# Designing a minibinder for NADH-quinone oxidoreductase subunit C

The target is NADH-quinone oxidoreductase subunit C from Candidatus Micrarchaeota.

Target sequence: MEAPAKPEVIRDMAEKLKDTHRLMAISGIDEGGSITLCYHFWSISSNEIMNLRVKLGKSNIRTISDIIPNALYYEREIHDLLGVEFGGAKLHPLLVPKGYKKYPLRKALEGKKLSP

Starting binder sequence: GEVHQPPLDERLVTLEEGRRLAIERMRRRPGWRILKVDAFTARDESGEERYVVTMITAERDGRRETFLHYFNLKPPQ

A model of the two together, with the target as the first chain:
Amino acid sequence: MEAPAKPEVIRDMAEKLKDTHRLMAISGIDEGGSITLCYHFWSISSNEIMNLRVKLGKSNIRTISDIIPNALYYEREIHDLLGVEFGGAKLHPLLVPKGYKKYPLRKALEGKKLSP
Amino acid sequence: GEVHQPPLDERLVTLEEGRRLAIERMRRRPGWRILKVDAFTARDESGEERYVVTMITAERDGRRETFLHYFNLKPPQ
């Protein structure tokens, strides 16, 4: 079983990968007290996917959208669905209609639950 | 293409030591041929360089995969 990377290294990873990989998605899972993000990078030269996992101790991480611009769309999705704050990015709700339960993919703490 | 991220090695290393250790770990994995090794420093939340990260691209049975290794950066003398 592999351990996630530390969230603070994400920007240096993005800088290293920006010219050789394309960011295809950011996914996230609430693991019952912490959120793990997975950045899905596609290697252009080798046609393979690199899945970089990052465990968030506090539901925040620095944006990489200034390094890899299309990351902003995925970061907005994660923010809207899981409540992760991406430092340095302007985020507006993208996928959650007005009046919907905030952060619908968060697992409930203290009896509060999230639905897929 | 999976990315392999072994647990953080809390050992303090220089960039060269981290690169060497990551290569040694790769050599213990049977059947993998190392194609490329990148090593670089990475910053913590304060902006200070605190980590060594290695990216090793390797091939087995015609498939290329990436191995990431993480270490704590030894401060300069």
């Amino acid at each position: 079983m592999e351990a996630p990377a530390k969230p603070e290294v994400i920007r240096d990873m993005a800088e290293k990968l920006k010219d050789t990989h394309r960011l295809m998605a950011i996914s996230g899972i609430d693991e019952g007290g912490s959120i793990t993000l997975c950045y899905h990078f596609w290697s252009i030269s080798s046609n393979e996917i690199m899945n970089l996992r990052v465990k968030l101790g506090k539901s925040n991480i620095r944006t990489i959208s200034d390094i890899i611009p299309n990351a902003l769309y995925y970061e907005r999705e994660i923010h809207d669905l899981l409540g992760v704050e991406f430092g340095g990015a302007k985020l507006h709700p993208l996928l959650v209609p007005k009046g919907y339960k905030k952060y619908p993919l968060r697992k409930a703490l203290e009896g509060k639950k999230l639905s897929p | 293409g999976e990315v392999h991220q072994p647990p953080l090695d809390e050992r303090l290393v220089t960039l060269e030591e981290g690169r060497r250790l990551a290569i040694e770990r790769m050599r213990r994995r049977p059947g993998w041929r190392i194609l490329k090794v990148d090593a670089f420093t990475a910053r913590d939340e304060s902006g200070e360089e605190r980590y060594v990260v290695t990216m090793i691209t390797a091939e087995r049975d015609g498939r290329r995969e990436t191995f990431l290794h993480y270490f704590n950066l030894k401060p300069p003398q």

All structures and effects described here come from a prediction model rather than experiment, and real binding may differ.

## The first strand and the target's helix

Problem: What does R43N, in the binder's first strand, do to the starting design, our initial baseline?

Solution: Predicted affinity falls. Arg43 forms a salt bridge and a backbone hydrogen bond with the target's Asp12, whereas the mutant cannot be placed with confidence. Short, neutral asparagine cannot make that salt bridge, which may explain the loss.

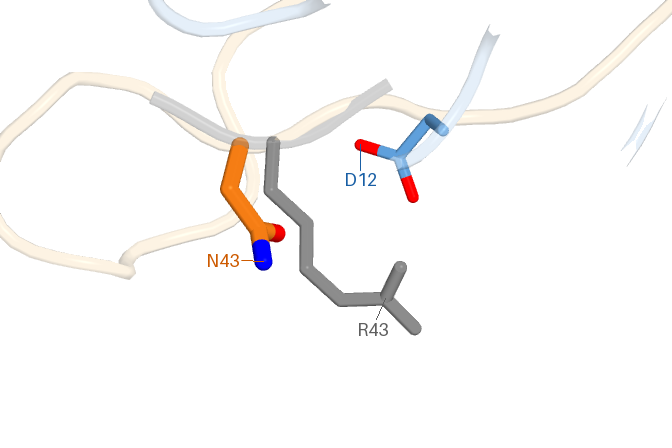
R43N beside the target's Asp12, with the old side chain in gray, the new one in orange and target residues in blue. Each close-up shows one of several predicted models, with close polar atoms joined by dashes; a bond that most other predictions lack is treated as absent in the text.

Problem: How does R43K fare at the same position?

Solution: It ranks about level, so the baseline stays. Lysine preserves both interactions with the target's Asp12, suggesting that either long, positive side chain serves here.

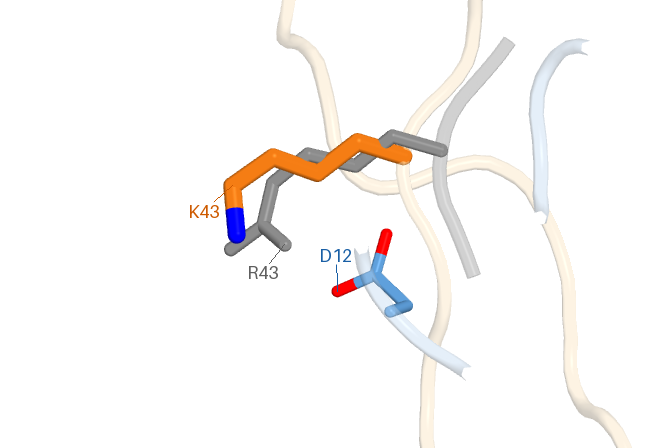
R43K beside the target's Asp12.

Problem: What follows from F40W, earlier in this strand?

Solution: The mutation is predicted to destabilize the complex. Phe40 rests against Asp12, Met13 and Lys16 of the target's helix, but tryptophan yields no reliable arrangement. Its double ring may be too bulky.

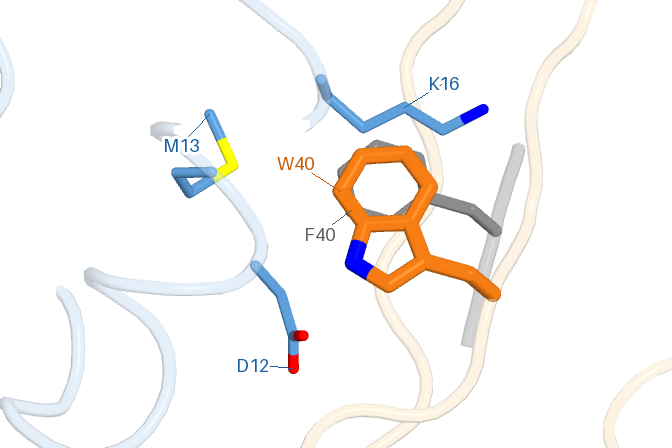
F40W with the target's Asp12, Met13 and Lys16.

## The binder's sheet and an adjoining loop

Problem: What is the effect of E65R, a charge reversal in the third strand?

Solution: Predicted affinity hardly moves, and Glu65 stays. Glutamate has no consistent partner, and arginine only grazes the target's Glu2 and Glu48, apparently too little for the opposite charges to help. Elsewhere, binder Val3 and Phe40 lose packing on target Asn51 and Asp12, respectively.

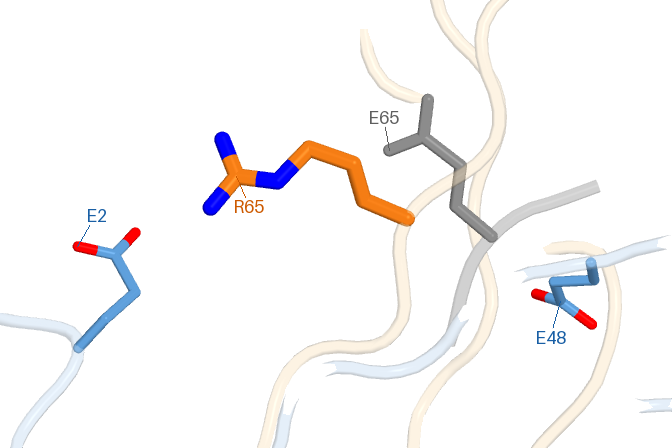
E65R with the target's Glu2 and Glu48.

Problem: How does D44S, in the loop after the first strand, compare?

Solution: It is inferior by the score, and its placement is uncertain. Asp44 only brushes the target's Glu8, so direct contacts do not explain the loss.

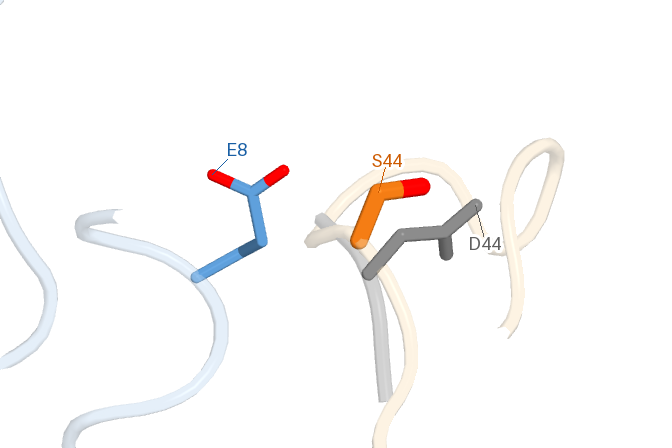
D44S near the target's Glu8.

Problem: What happens with L68M, in the third strand?

Solution: The ranking is essentially unchanged, and leucine is retained. Leu68 lies against the target's Met13 and Met50, while methionine keeps only Met13. Binder Met55 also leaves target Leu17. This greasy patch seems to accept either hydrophobic side chain.

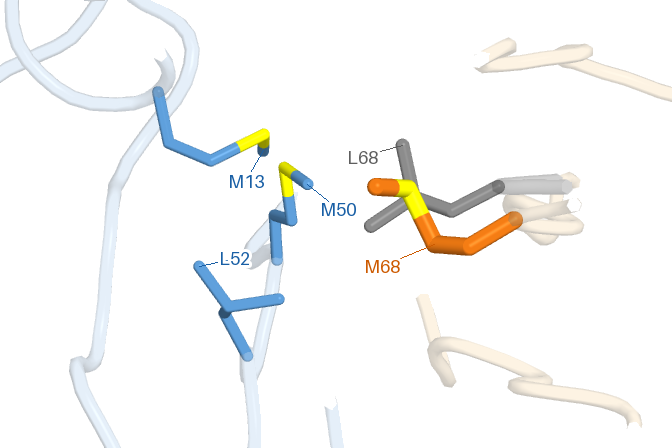
L68M with the target's Met13, Met50 and Leu52.

Problem: What does Y51D do in the second strand?

Solution: This is a predicted loss. Tyr51 hydrogen-bonds to the target's Glu8 and packs against Glu8 and Val9, but the mutant has no dependable binding mode. Aspartate removes the ring and would bring negative charge near Glu8, and either change could hurt.

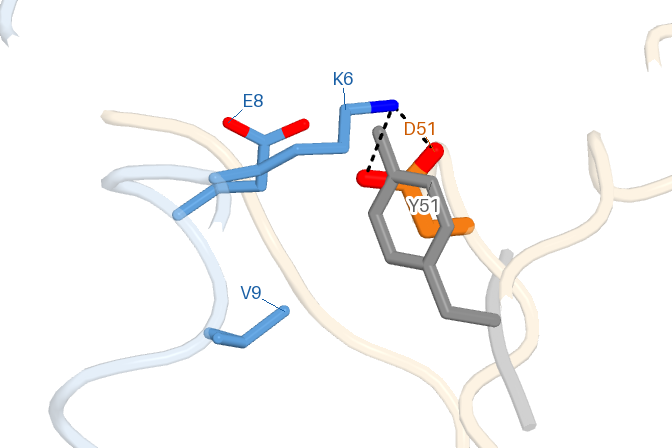
Y51D with the target's Lys6, Glu8 and Val9.

## The third strand and the N-terminal loops

Problem: Where does H69N, in the third strand, rank?

Solution: It ranks higher and becomes the baseline. Neither histidine nor asparagine touches the target consistently, but the binder shifts. Its Val53 now meets target Met13, and its Thr57 and Thr66 hydrogen-bond to target Glu48. Binder Val3 leaves target Met50 and Asn51, and binder Gln5 loses its bond to the backbone of target Arg53. The benefit therefore appears indirect.

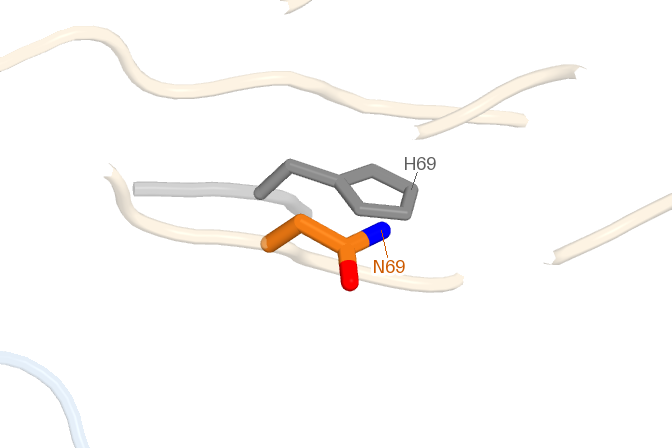
H69N, with no target residue close enough to be drawn.

Problem: What comes of Y70F, which removes a hydroxyl next door?

Solution: Predicted affinity rises, and the mutation joins the baseline. Tyr70 contacts the target's Pro4 and Ala5, whereas phenylalanine contacts Ala5 and Leu52. A ring without a polar tip plausibly suits these nonpolar neighbors better. Binder Leu68 also picks up target Met13, although Thr57 loses its bond to target Glu48.

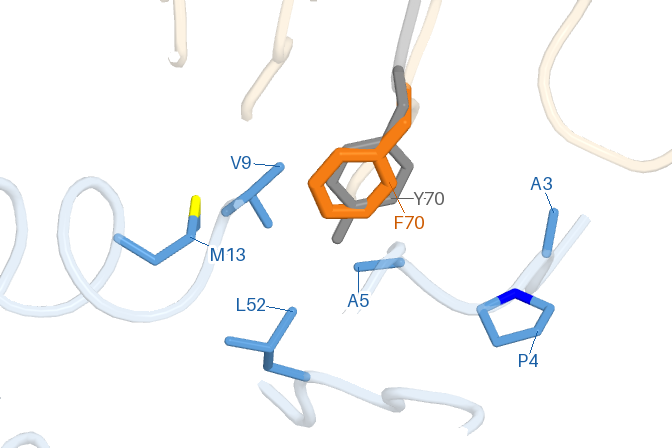
Y70F among the target's Ala3, Pro4, Ala5, Val9, Met13 and Leu52.

Problem: How does E65Y perform on the H69N/Y70F baseline?

Solution: There is no clear predicted change, so it is not adopted. Glu65 now lies against the target's Ile49, and tyrosine does likewise, while binder Thr57 gains packing on target Glu48. Position 65 seems tolerant of quite different side chains.

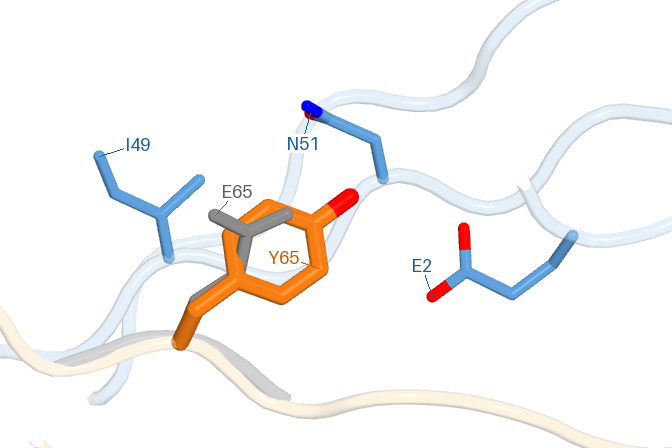
E65Y with the target's Glu2, Ile49 and Asn51.

Problem: What about L8V, in the binder's N-terminal loop?

Solution: The two designs rank alike, and Leu8 remains. Neither side chain has a lasting target contact in this arrangement. Binder Thr57 and Phe70 gain packing on target Glu48 and Val9, respectively, without evident benefit.

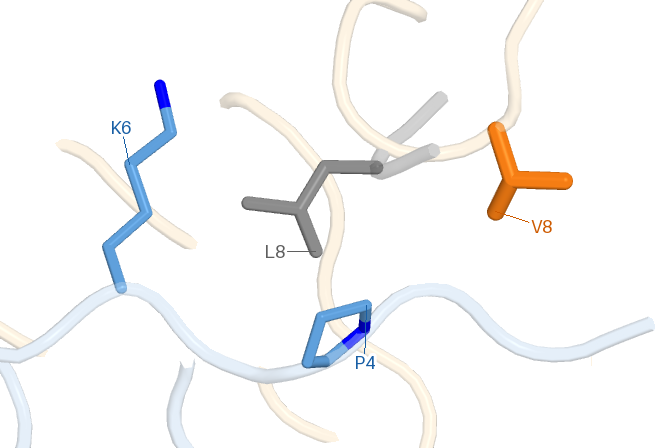
L8V near the target's Pro4 and Lys6.

## Along both flanks of the sheet

Problem: What does adding a hydroxyl through F40Y do in the first strand?

Solution: Predicted affinity holds steady, and the baseline stands. Phe40 packs on the target's Met13 and Lys16, while tyrosine keeps no regular contact. Binder Thr41 gains a backbone hydrogen bond to target Lys16, and binder Asp44 and Glu45 engage target Glu8. These gains may offset the lost salt bridges from binder Asp38 and Arg43 to target Lys16 and Asp12, and Ala42's lost packing on Asp12.

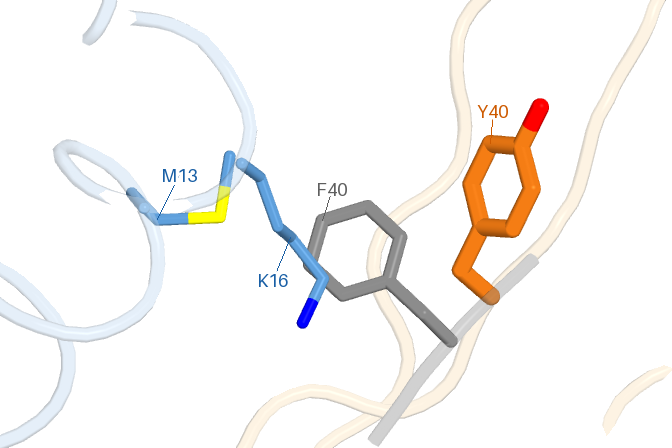
F40Y with the target's Met13 and Lys16.

Problem: How does F70M, in the third strand, fare?

Solution: Predicted affinity falls sharply. Phe70 touches the target's Ala5 and Leu52, and methionine trades Leu52 for Val9. Binder Arg64 also loses its packing on target Glu48 and its backbone bond with Ile49, and binder Met55 leaves target Lys16. A flexible chain may brace this region less well than a flat ring.

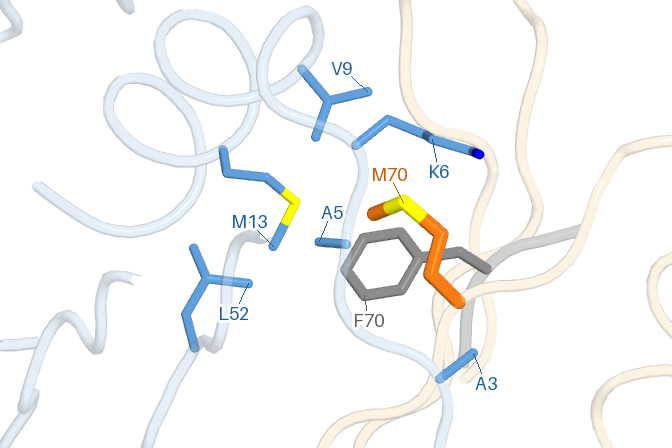
F70M with the target's Ala3, Ala5, Lys6, Val9, Met13 and Leu52.

Problem: What results from E45N, in the loop after the first strand?

Solution: The mutant ranks lower. Glu45 packs against the target's Glu8 despite their like charges. With asparagine, the binder docks differently, and Asn45 lies against target Met50 and Asn51, hydrogen-bonding to the backbones of Ile49 and Asn51. Removing an apparent repulsion need not help when the whole arrangement changes.

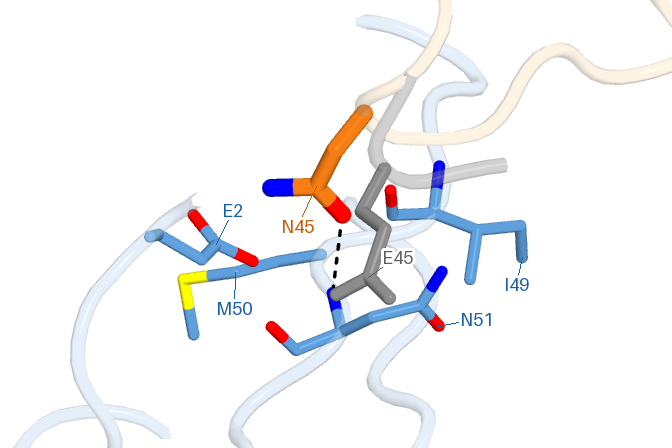
E45N with the target's Glu2, Ile49, Met50 and Asn51, with the earlier binder superimposed on the mutant's pose.

Problem: What is the effect of F40M, back in the first strand?

Solution: It is predicted to stabilize the complex and is carried forward. Phenylalanine contacts the target's Met13 and Lys16, and methionine only Lys16. Binder Thr41 gains a backbone hydrogen bond to Lys16, Asp44 packs on target Glu8, and Arg25 bonds to the backbone of target Met1.

The like-charge pairing of binder Glu45 with Glu8 disappears, as do Asp38's salt bridge to Lys16 and Ala42's packing on Asp12. A slimmer, flexible side chain may let the strand settle better against the helix, though F40Y makes some of the same exchanges without a gain.

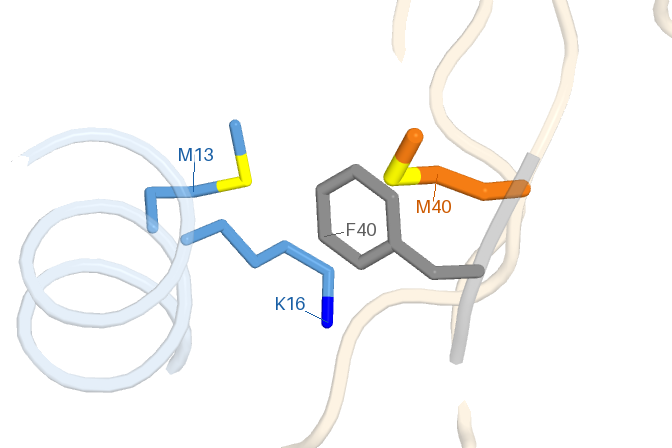
F40M with the target's Met13 and Lys16.

Problem: How does F70I compare with the F40M/H69N/Y70F baseline?

Solution: It is a large predicted loss. Phe70 now nestles among the target's Pro4, Ala5, Val9, Met13 and Leu52 and makes a backbone hydrogen bond with Ala3. The isoleucine mutant has no trustworthy placement. Together with F70M, this suggests that the site needs a ring's shape as well as hydrophobicity.

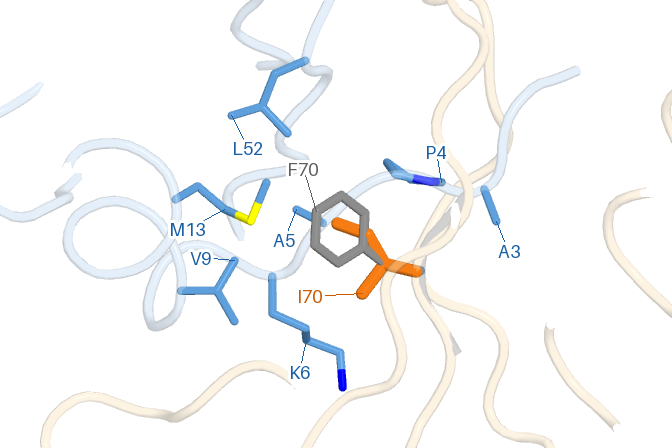
F70I laid onto the baseline's pose, with the target's Ala3, Pro4, Ala5, Lys6, Val9, Met13 and Leu52.

Problem: What happens when M40G removes the side chain at position 40?

Solution: The mutant is far inferior by the score. Met40 leans on the target's Lys16, whereas glycine leaves the docking unresolved. It offers no side chain for packing and may also loosen the strand.

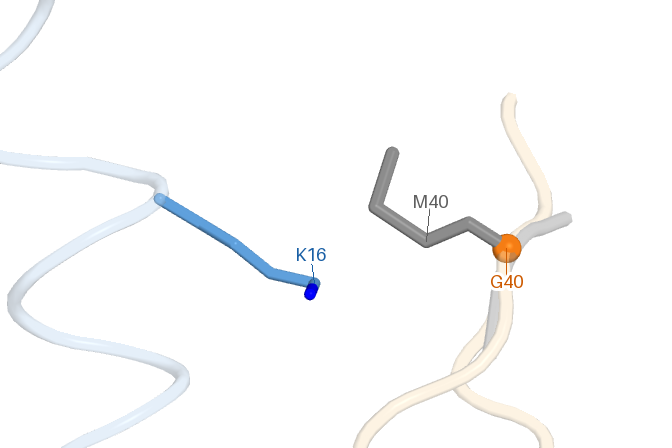
M40G laid onto the baseline's pose, beside the target's Lys16.

Problem: What does N69Y do in the third strand?

Solution: Predicted affinity falls, so asparagine stays. In this baseline, Asn69 packs on the target's Ala3 and hydrogen-bonds to its backbone. Tyrosine holds neither contact, and binder Phe70 loses its backbone bond with Ala3 and its packing on Pro4. Since histidine also ranks below asparagine, rings may fit poorly here.

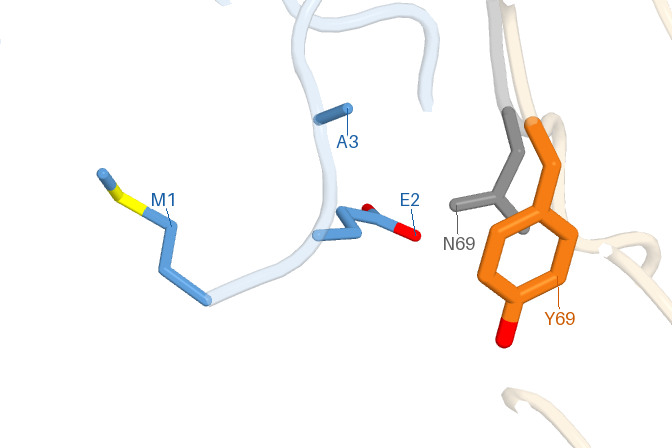
N69Y with the target's Met1, Glu2 and Ala3.

## What the target wants from a binder

The best design is F40M/H69N/Y70F, which ranks far above the start and has a confidently predicted interface.

Final binder sequence: GEVHQPPLDERLVTLEEGRRLAIERMRRRPGWRILKVDAMTARDESGEERYVVTMITAERDGRRETFLNFFNLKPPQ

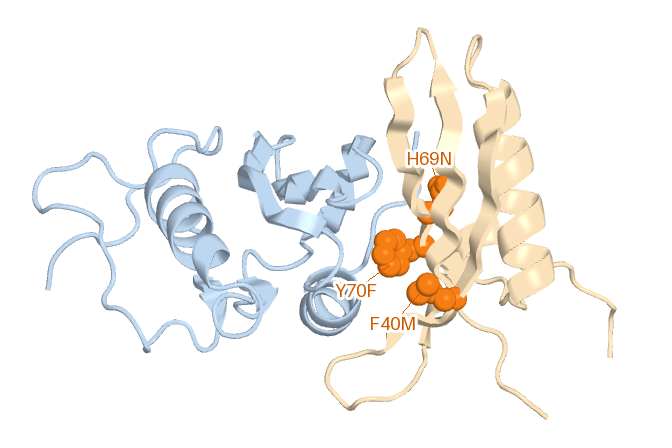
The final complex, with the target in pale blue, the binder in pale orange and side chains that differ from the start as orange spheres.

Along the binder's third strand, the predictions favor phenylalanine at 70, set among the target's Pro4, Ala5, Val9, Met13 and Leu52. Tyrosine does less well, and methionine and isoleucine much worse. They favor a small, polar asparagine over a ring at 69, beside the target's Ala3, and accept leucine or methionine at 68. Binder Arg64 and Thr66 pair through their backbones with target Ile49, while position 65 between them is permissive.

Against the target's helix, the predictions favor methionine at binder position 40, next to Lys16, with tryptophan and especially glycine to be avoided. They favor keeping Tyr51 against target Glu8 and Val9, rather than placing an acid there. At 43, arginine or lysine is preferred to asparagine near target Asp12, although the final model shows packing and a backbone bond there instead of the original salt bridge. They also favor keeping binder Asp44 and Glu45, since the neutral replacements tried both rank lower despite the nearby negative charge of target Glu8.